The target is a bacterial protein annotated as pyruvate kinase, possibly just one domain of it: MKKRKGIIDRIEEKWVVVEFDDGMRDILISRFPMTVESGDVIWMDEYGHIEKDDRERQRLSNEIDELMEELWED

The starting binder is a nanobody: QVQLVESGGGLVQAGGSLRLSCAASGRTRSIAAMGWFRQAPGKEREIVGAINLFFGTIYYADSVRGRVTISRDYAQNTVYLQMNSLKPEDTAVYYCAARADVPLRTGREPSDYDYWGQGTQVTVSS

Structure prediction before any mutation:
């Protein structure tokens, strides 16, 4: 089963703007089975099913925090 | 929110070829799939083929398999239907249709599509 990862860029009224590896797409907010916000990671399959990936969002956040800690002194 | 305009129809001799175009305008980033349908006099509207614009998957109906090709122009928001080896039975009004926001893998029924063009007539003479 094929899936593609997207990252929520922003929400414009009834449209969710999602960034995929080939560009931005507008998806109706009513198509999301859960609440989403900017920065959320989602997966969409060939049937249009959408899942939110809290694990991947947390993993990316942790990687960023680790990089920032390496850049900061005192 | 999406407008579709078909073009390229006309009269052609049997065995000939035509390329139909479907230009989309409006909120085109929301289009996830596009389909081509046709309706001959006294018949129901039937699928010719469809393309999932998100995964790139293409479906062709058995009645046209091997004689048509669907392609797209990413920059122009345009989908094409190339028809070859045309037969008098291909005579119909051809419609472009679009599915918004999420793709359907099987998108083969008219009810699977949210937006429709006005159609373009294709007439194949013997």
């Amino acid at each position: 089963m094929k899936k593609r990862k997207g990252i929520i860029d922003r929400i414009e009224e009834k449209w969710v703007v999602v960034e995929f590896d080939d560009g931005m797409r507008d998806i109706l907010i009513s198509r999301f089975p859960m609440t989403v916000e900017s920065g959320d990671v989602i997966w969409m399959d060939e049937y249009g099913h959408i899942e939110k990936d809290d694990r991947e969002r947390q993993r990316l956040s942790n990687e960023i925090d680790e990089l920032m800690e390496e850049l900061w002194e005192d | 929110q999406v407008q579709l305009v078909e073009s390229g129809g006309g009269l052609v001799q049997a065995g000939g070829s035509l390329r139909l175009s479907c230009a989309a305008s409006g909120r085109t980033r929301s289009i996830a799939a596009m389909g081509w349908f046709r309706q001959a006099p006294g018949k129901e509207r039937e699928i010719v083929g469809a393309i999932n614009l998100f995964f790139g998957t293409i479906y062709y109906a058995d009645s046209v398999r091997g004689r048509v090709t669907i392609s797209r122009d990413y920059a122009q928001n345009t989908v094409y239907l190339q028809m070859n080896s045309l037969k008098p039975e291909d005579t119909a009004v051809y419609y472009c249709a679009a599915r918004a926001d999420v793709p359907l893998r099987t998108g083969r029924e008219p009810s699977d599509y949210d937006y429709w063009g006005q159609g373009t007539q294709v007439t194949v003479s013997s």

The site spans target strands carrying Arg4, Trp15, Arg25, Asp26 and Met44, nearby loops including Glu46 and Tyr47, and Arg31 on a helix. The nanobody meets it with three loops, CDR1, CDR2 and CDR3. Numbering runs sequentially along each chain, without an antibody numbering scheme. Nothing here is measured: all structures and effects on binding are a model's predictions.

## Position 103

What does aspartate in place of the binder's Pro103, in CDR3, do?

It brings a predicted gain and is carried forward. Proline rests against the target's Met44, whereas aspartate only brushes Arg31 and Tyr47. An acid may suit the neighbourhood of the positive Arg31, though contacts shift elsewhere too: the binder's Arg27 gains a salt bridge to the target's Glu12.

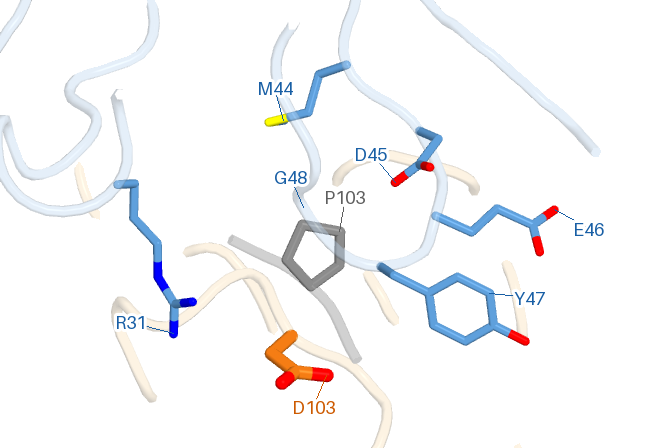
Aspartate (orange) in place of Pro103 (gray), with target residues including Arg31, Met44 and Tyr47 in blue. The close-ups each come from a single predicted structure, whose polar contacts are dashed; the discussion ignores those that don't recur across predictions.

## Position 54

How does arginine in place of the binder's Phe54, in CDR2, fare?

The predicted loss is large, and the mutant cannot be placed reliably on the target. Phenylalanine lies against the target's Phe20, Arg25 and Met44 and makes a backbone hydrogen bond with Arg4. A positive charge probably fits poorly in a greasy patch bordered by arginines.

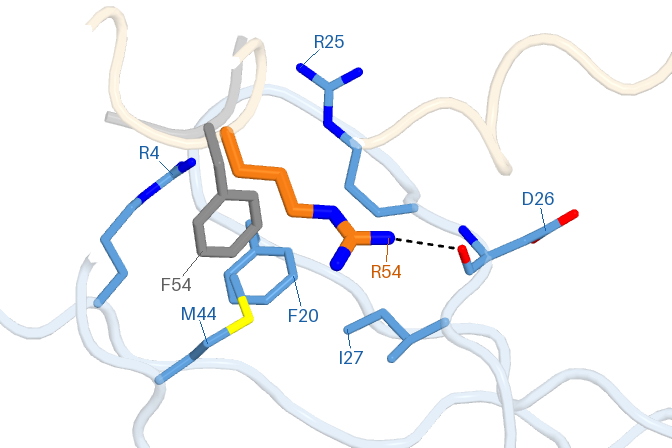
Arginine in place of Phe54, with the target's Arg4, Phe20, Arg25 and Met44.

## Positions 30 and 101

What follows from tyrosine in place of the binder's Ser30 and glycine in place of Asp101?

A large predicted loss follows, with no dependable binding arrangement. Ser30, in CDR1, sits against the target's Trp15, where a ring may be too bulky. Asp101, in CDR3, forms a salt bridge with the target's Arg31 that glycine cannot make. Either replacement could be responsible.

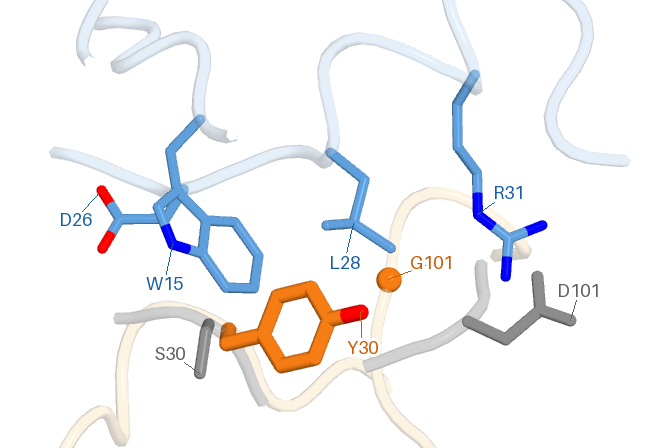
Tyrosine in place of Ser30 and glycine in place of Asp101, with the target's Trp15 and Arg31.

## Position 53

What about glutamate in place of the binder's Leu53, in CDR2?

This mutant shows a predicted loss. Leucine makes a backbone hydrogen bond with the target's Arg25, while glutamate only grazes that residue. Opposite charges do not guarantee a salt bridge, and leucine may hold the loop in a better shape.

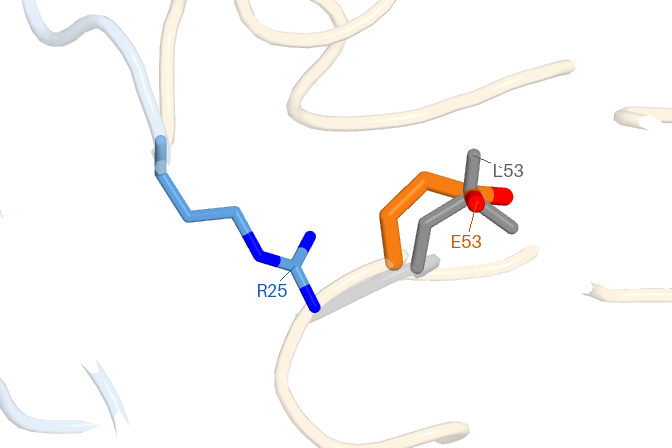
Glutamate in place of Leu53, beside the target's Arg25.

## Position 103 again

How does phenylalanine in place of the binder's Asp103 compare?

It comes out as a predicted loss. Aspartate lightly touches the target's Arg31 and Tyr47, and phenylalanine just as lightly touches Tyr47 and Gly48. The ring finds no real seat and gives up the charge near Arg31, which may explain why aspartate outperforms both nonpolar residues.

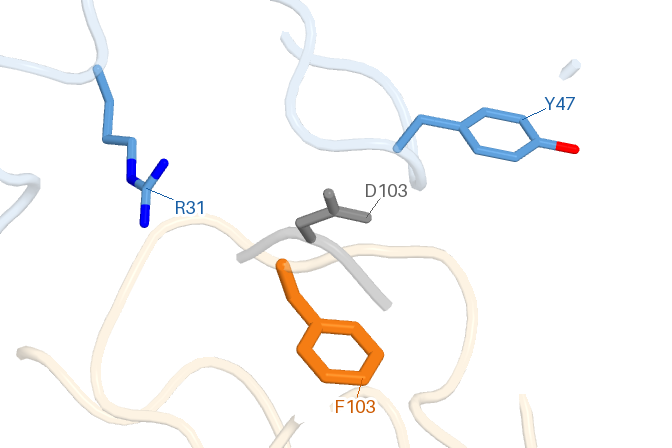
Phenylalanine in place of Asp103, with the target's Arg31 and Tyr47.

## Positions 27, 29 and 53

What happens with lysine in place of the binder's Arg27, tyrosine in place of Arg29 and glycine in place of Leu53?

The result is a large predicted loss and an uncertain placement. In the best design so far, both CDR1 arginines form salt bridges with the target's Asp26, Arg27 also reaches Glu12 and Trp15, and Leu53 bonds to Arg25. With all three disturbed, no single cause can be identified.

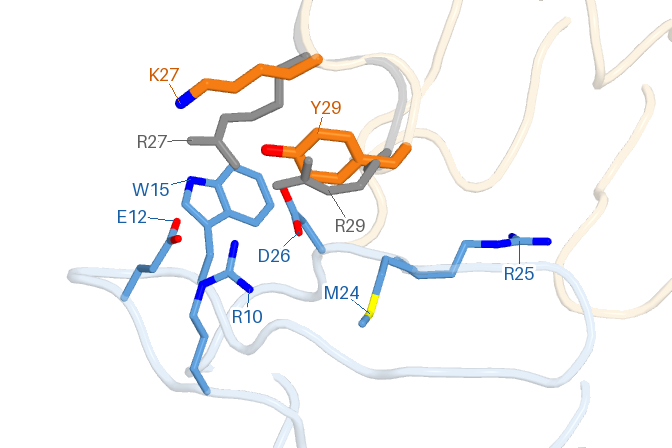
Lysine in place of Arg27 and tyrosine in place of Arg29, overlaid on the earlier design's pose, with the target's Glu12, Trp15 and Asp26.

## Position 105

What is the effect of asparagine in place of the binder's Arg105, in CDR3?

The effect is a predicted loss. Both side chains lie against the target's Tyr47, and the binder's Leu104 even gains contact with Glu46. The contacts do not explain the outcome, although the shorter asparagine may cover the ring less well.

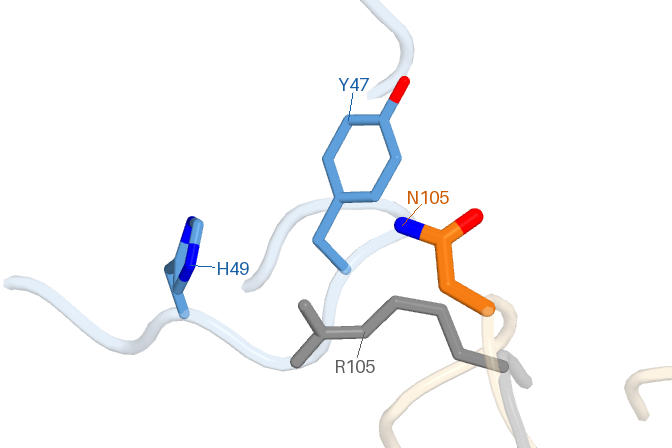
Asparagine in place of Arg105, with the target's Tyr47 and His49.

## Position 105 again

And isoleucine in place of the binder's Arg105?

This too is a predicted loss, with the contact to the target's Tyr47 intact. A polar and a greasy replacement both fall short, so reach or shape may matter more than polarity. Arginine's long side chain ends in a flat group that can stack on rings.

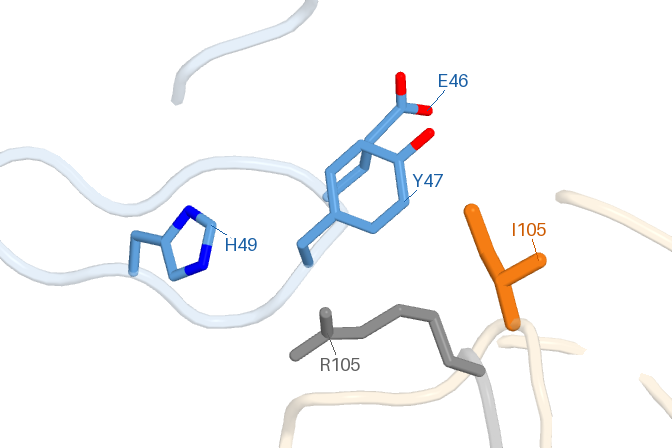
Isoleucine in place of Arg105, with the target's Glu46, Tyr47 and His49.

## Positions 29 and 100

What comes of serine in place of the binder's Arg29 and glutamate in place of Ala100?

The pair gives a predicted gain, and both are kept. Ser29, in CDR1, trades arginine's salt bridge with the target's Asp26 for a hydrogen bond and preserves their backbone pairing. It also removes a positive charge from beside the target's Arg10. In CDR3, Ala100 only skims the target's Trp15, whereas Glu100 lies against it and forms a salt bridge with Lys14. Both plausibly improve the charge match, but their shares are unknown.

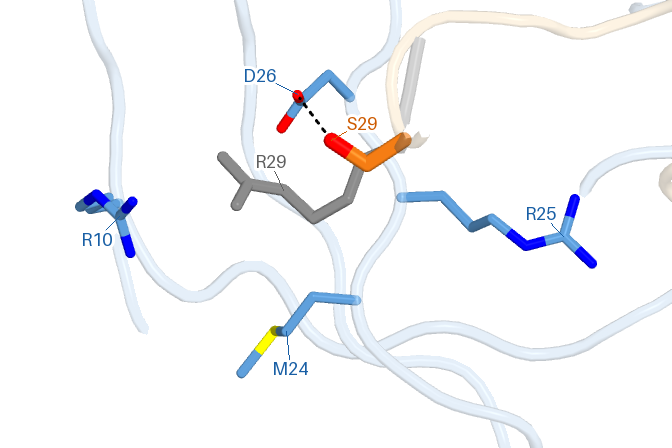
Serine in place of Arg29, with the target's Arg10, Met24, Arg25 and Asp26.

## Position 106

What does glutamine in place of the binder's Thr106, in CDR3, change?

Predicted binding is essentially level, and the replacement is set aside. Neither residue keeps a lasting contact with the target. The binder's Leu104 picks up the target's Glu46, to no evident benefit.

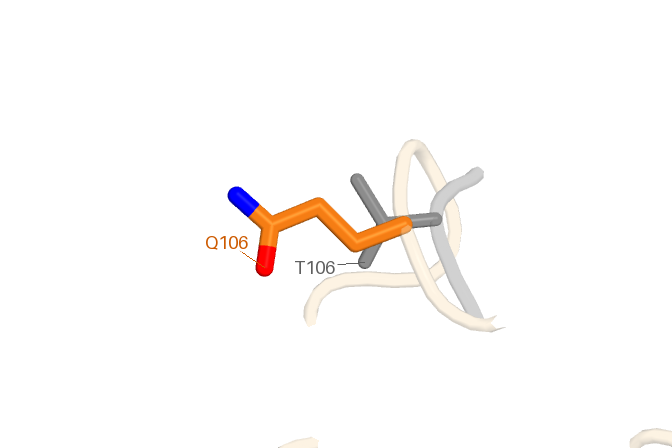
Glutamine in place of Thr106, with no target residue near enough to show.

## Position 56

How about aspartate in place of the binder's Gly56, in CDR2?

There is no appreciable predicted change, so glycine stays. Neither residue engages the target consistently, and the added charge apparently has no partner to attract or repel.

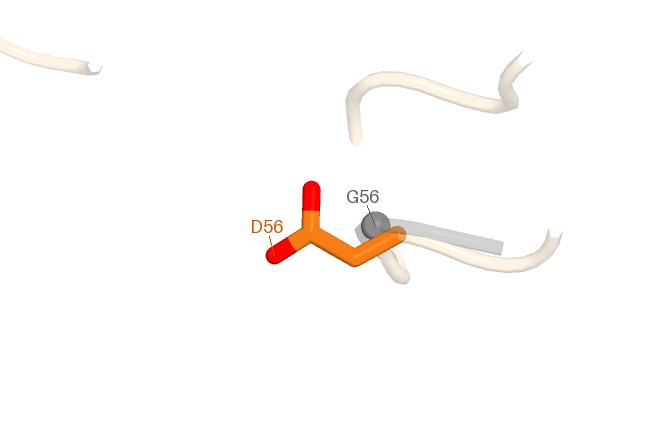
Aspartate in place of Gly56, with no target residue close enough to draw.

## Positions 100, 102 and 105

How does CDR3 respond to arginine in place of Glu100, glutamate in place of Val102 and leucine in place of Arg105?

The mutant suffers a large predicted loss and has no trustworthy position on the target. Arg100 would put a positive charge where glutamate pairs with the target's Lys14. Glu102 would bring a charge where valine nestles among the target's Ile27, Arg31, Met44 and Gly48. Leu105 shortens the side chain against the target's Tyr47. Any of these could contribute.

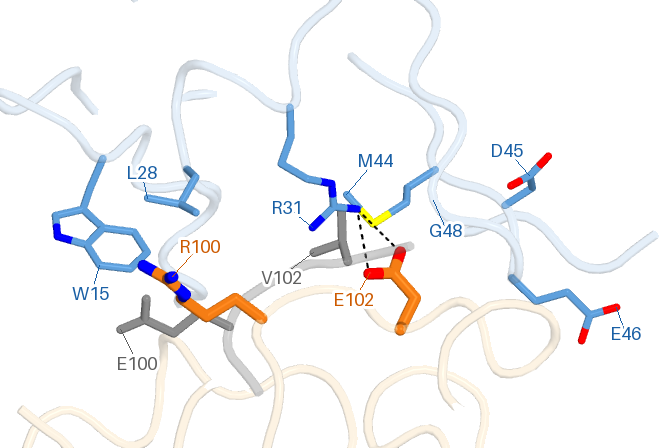
Arginine in place of Glu100 and glutamate in place of Val102, with the target's Trp15, Arg31, Met44 and Gly48.

## Position 27

What does tyrosine in place of the binder's Arg27 do?

It causes a large predicted loss. Tyrosine still meets the target's Trp15 and hydrogen-bonds to Asp26, but the salt bridges to Glu12 and Asp26 are gone, suggesting that charge matters here. Other loops are affected too: the binder's Leu53 loses its bond to the target's Arg25, and new bonds from the binder's Asn52 and Thr57 to Glu46 do not compensate.

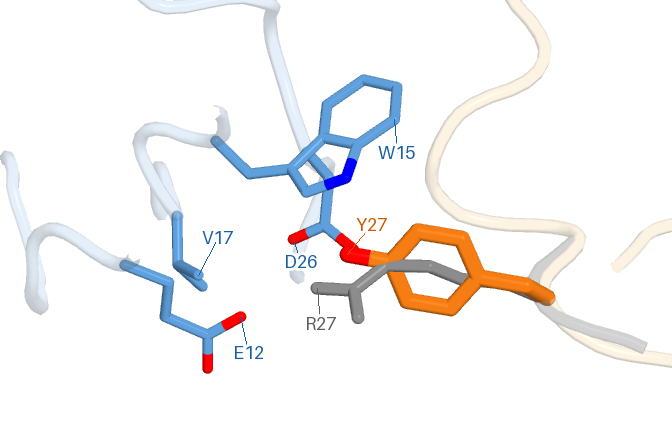
Tyrosine in place of Arg27, with the target's Glu12, Trp15 and Asp26.

## Position 52

What happens with lysine in place of the binder's Asn52, in CDR2?

A large predicted loss results. Like asparagine, lysine makes only glancing contact with the target's Glu46, and no salt bridge forms. The neighbouring Leu53 loses its backbone hydrogen bond with the target's Arg25, hinting that Asn52 helps shape the loop.

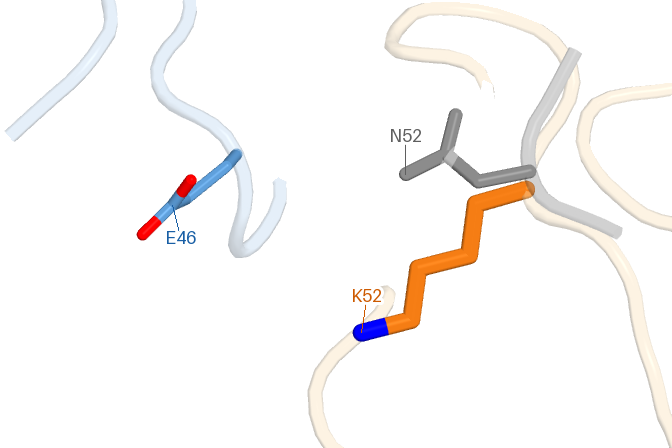
Lysine in place of Asn52, near the target's Glu46.

## Position 52 again

And valine in place of the binder's Asn52?

Again the predicted loss is large. Valine drops even the light contact with the target's Glu46, and Leu53's bond to the target's Arg25 disappears once more. The binder's Phe54 and Phe55 lose the target's Ile27 and Lys3, respectively, though Phe54 gains contact with Arg4. Two unlike replacements breaking the same bond support a structural role for asparagine.

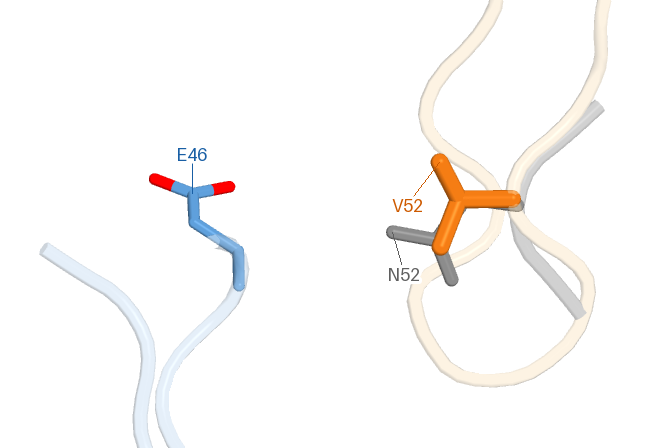
Valine in place of Asn52, near the target's Glu46.

## Positions 56, 105 and 106

What comes of aspartate in place of the binder's Gly56, tyrosine in place of Arg105 and glutamine in place of Thr106?

Together they yield a predicted gain, and all three join the best design so far. Tyr105 lies against the target's Tyr47, as arginine does, and the binder's Asp101 regains contact with the target's Leu28. Asp56 and Gln106 stay clear of the target and make little difference singly. That points toward tyrosine, whose broad ring could cover Tyr47 better than asparagine or isoleucine, but it is never tested alone.

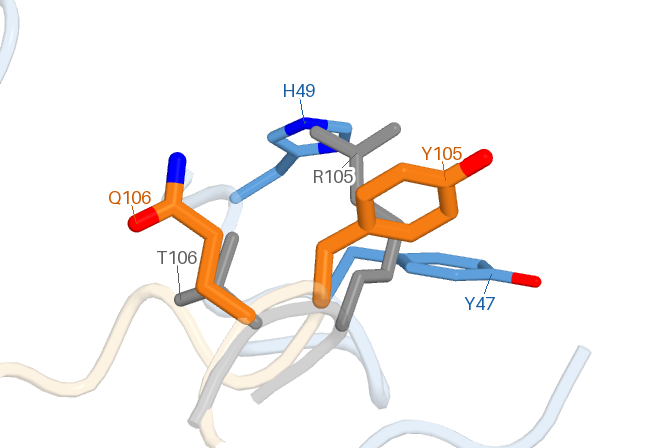
Tyrosine in place of Arg105 and glutamine in place of Thr106, with the target's Tyr47 and His49.

## Positions 27, 53 and 55

How does the binder fare with tyrosine in place of Arg27, tryptophan in place of Leu53 and tyrosine in place of Phe55?

It takes a large predicted loss, and no convincing complex emerges. Tyr27, already costly alone, may be reason enough. Trp53 adds bulk beside the target's Arg25. Tyr55 adds a hydroxyl to a CDR2 ring fitted among the target's Lys2, Lys3, Arg4, Met44, Asp45 and Glu46. Neither can be judged separately.

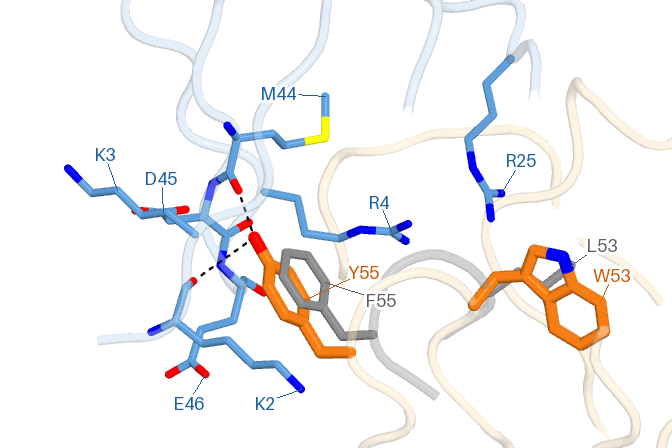
Tryptophan in place of Leu53 and tyrosine in place of Phe55, with the target's Lys2, Arg4, Arg25, Met44 and Glu46.

## Positions 55, 104 and 105

What about proline in place of the binder's Phe55, phenylalanine in place of Leu104 and valine in place of Tyr105?

The predicted loss is large, with the binder's placement left in doubt. Proline removes Phe55's broad contact and constrains the CDR2 backbone. Valine offers the target's Tyr47 less surface than tyrosine does. Leu104 only brushes Tyr47, and this mutant cannot show what a ring does there.

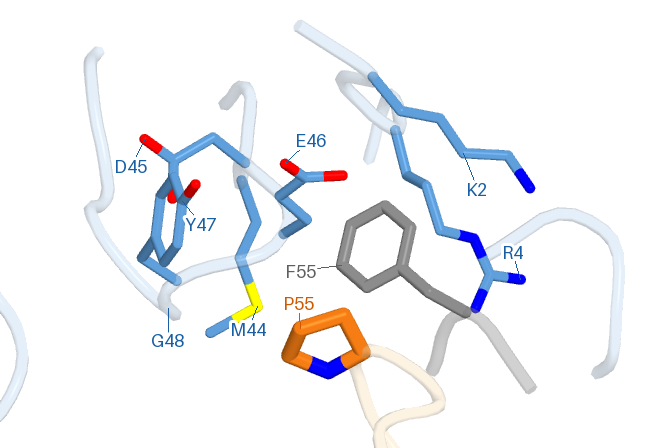
Proline in place of Phe55, with the target's Lys2, Arg4, Met44, Asp45 and Glu46.

## Position 104

What does phenylalanine in place of the binder's Leu104, in CDR3, do alone?

It produces a predicted gain and is kept. Where leucine skims the target's Tyr47, phenylalanine settles against Glu46, Tyr47 and Gly48 and pairs backbones with Tyr47, while the binder's Val102 gives up Gly48. That backbone bond also appears in both Asn52 mutants, so the ring's wider contact is the likelier benefit. The preceding loss probably stems from Pro55, Val105 or both.

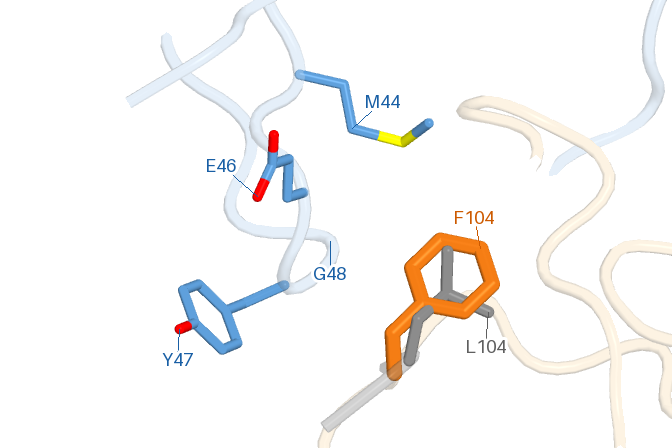
Phenylalanine in place of Leu104, with the target's Met44, Glu46, Tyr47 and Gly48.

## What the target wants

This last mutant is the best design overall: QVQLVESGGGLVQAGGSLRLSCAASGRTSSIAAMGWFRQAPGKEREIVGAINLFFDTIYYADSVRGRVTISRDYAQNTVYLQMNSLKPEDTAVYYCAAREDVDFYQGREPSDYDYWGQGTQVTVSS

It carries Ser29, Asp56, Glu100, Asp103, Phe104, Tyr105 and Gln106. Its interface is modelled with confidence, and its predicted gain over the start is large.

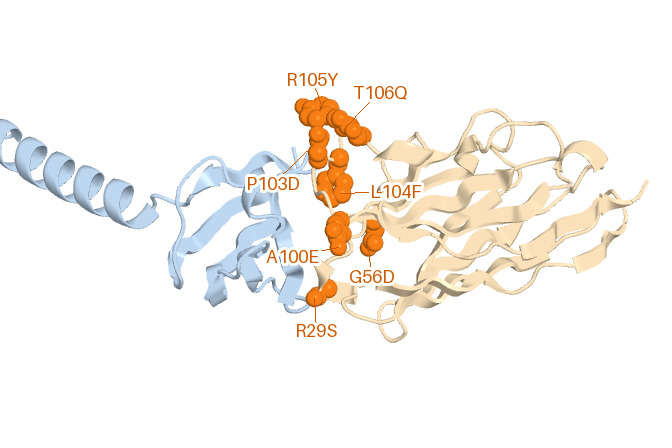
The final complex, with the target pale blue, the binder pale orange and side chains that differ from the start as orange spheres.

The predictions favor matched charges in CDR1 and CDR3. The binder's Arg27 pairs with the target's Glu12 and Asp26, with a small hydrogen-bonding Ser29 nearby. The binder's Glu100 meets the target's Lys14, and in the final model both Asp101 and Asp103 form salt bridges with the target's Arg31.

They also favor nonpolar and aromatic side chains around the target's Met44 and Tyr47. The binder's Phe54, Phe55 and Val102 surround Met44, while Phe104 and Tyr105 cover Tyr47, with Tyr105 also reaching His49. Asn52 and Leu53 appear to maintain CDR2's bond to the target's Arg25. Binder positions 56 and 106 seem tolerant. Support for the residues at 29, 30, 55, 100, 101 and 102, and for Tyr105, rests on contacts and combined replacements only.

The predictions argue against trading the binder's Arg27 for a ring, putting a positive charge at 54 or an acid at 53, disturbing Asn52, placing a bulky nonpolar residue at 103, or shortening the side chain at 105.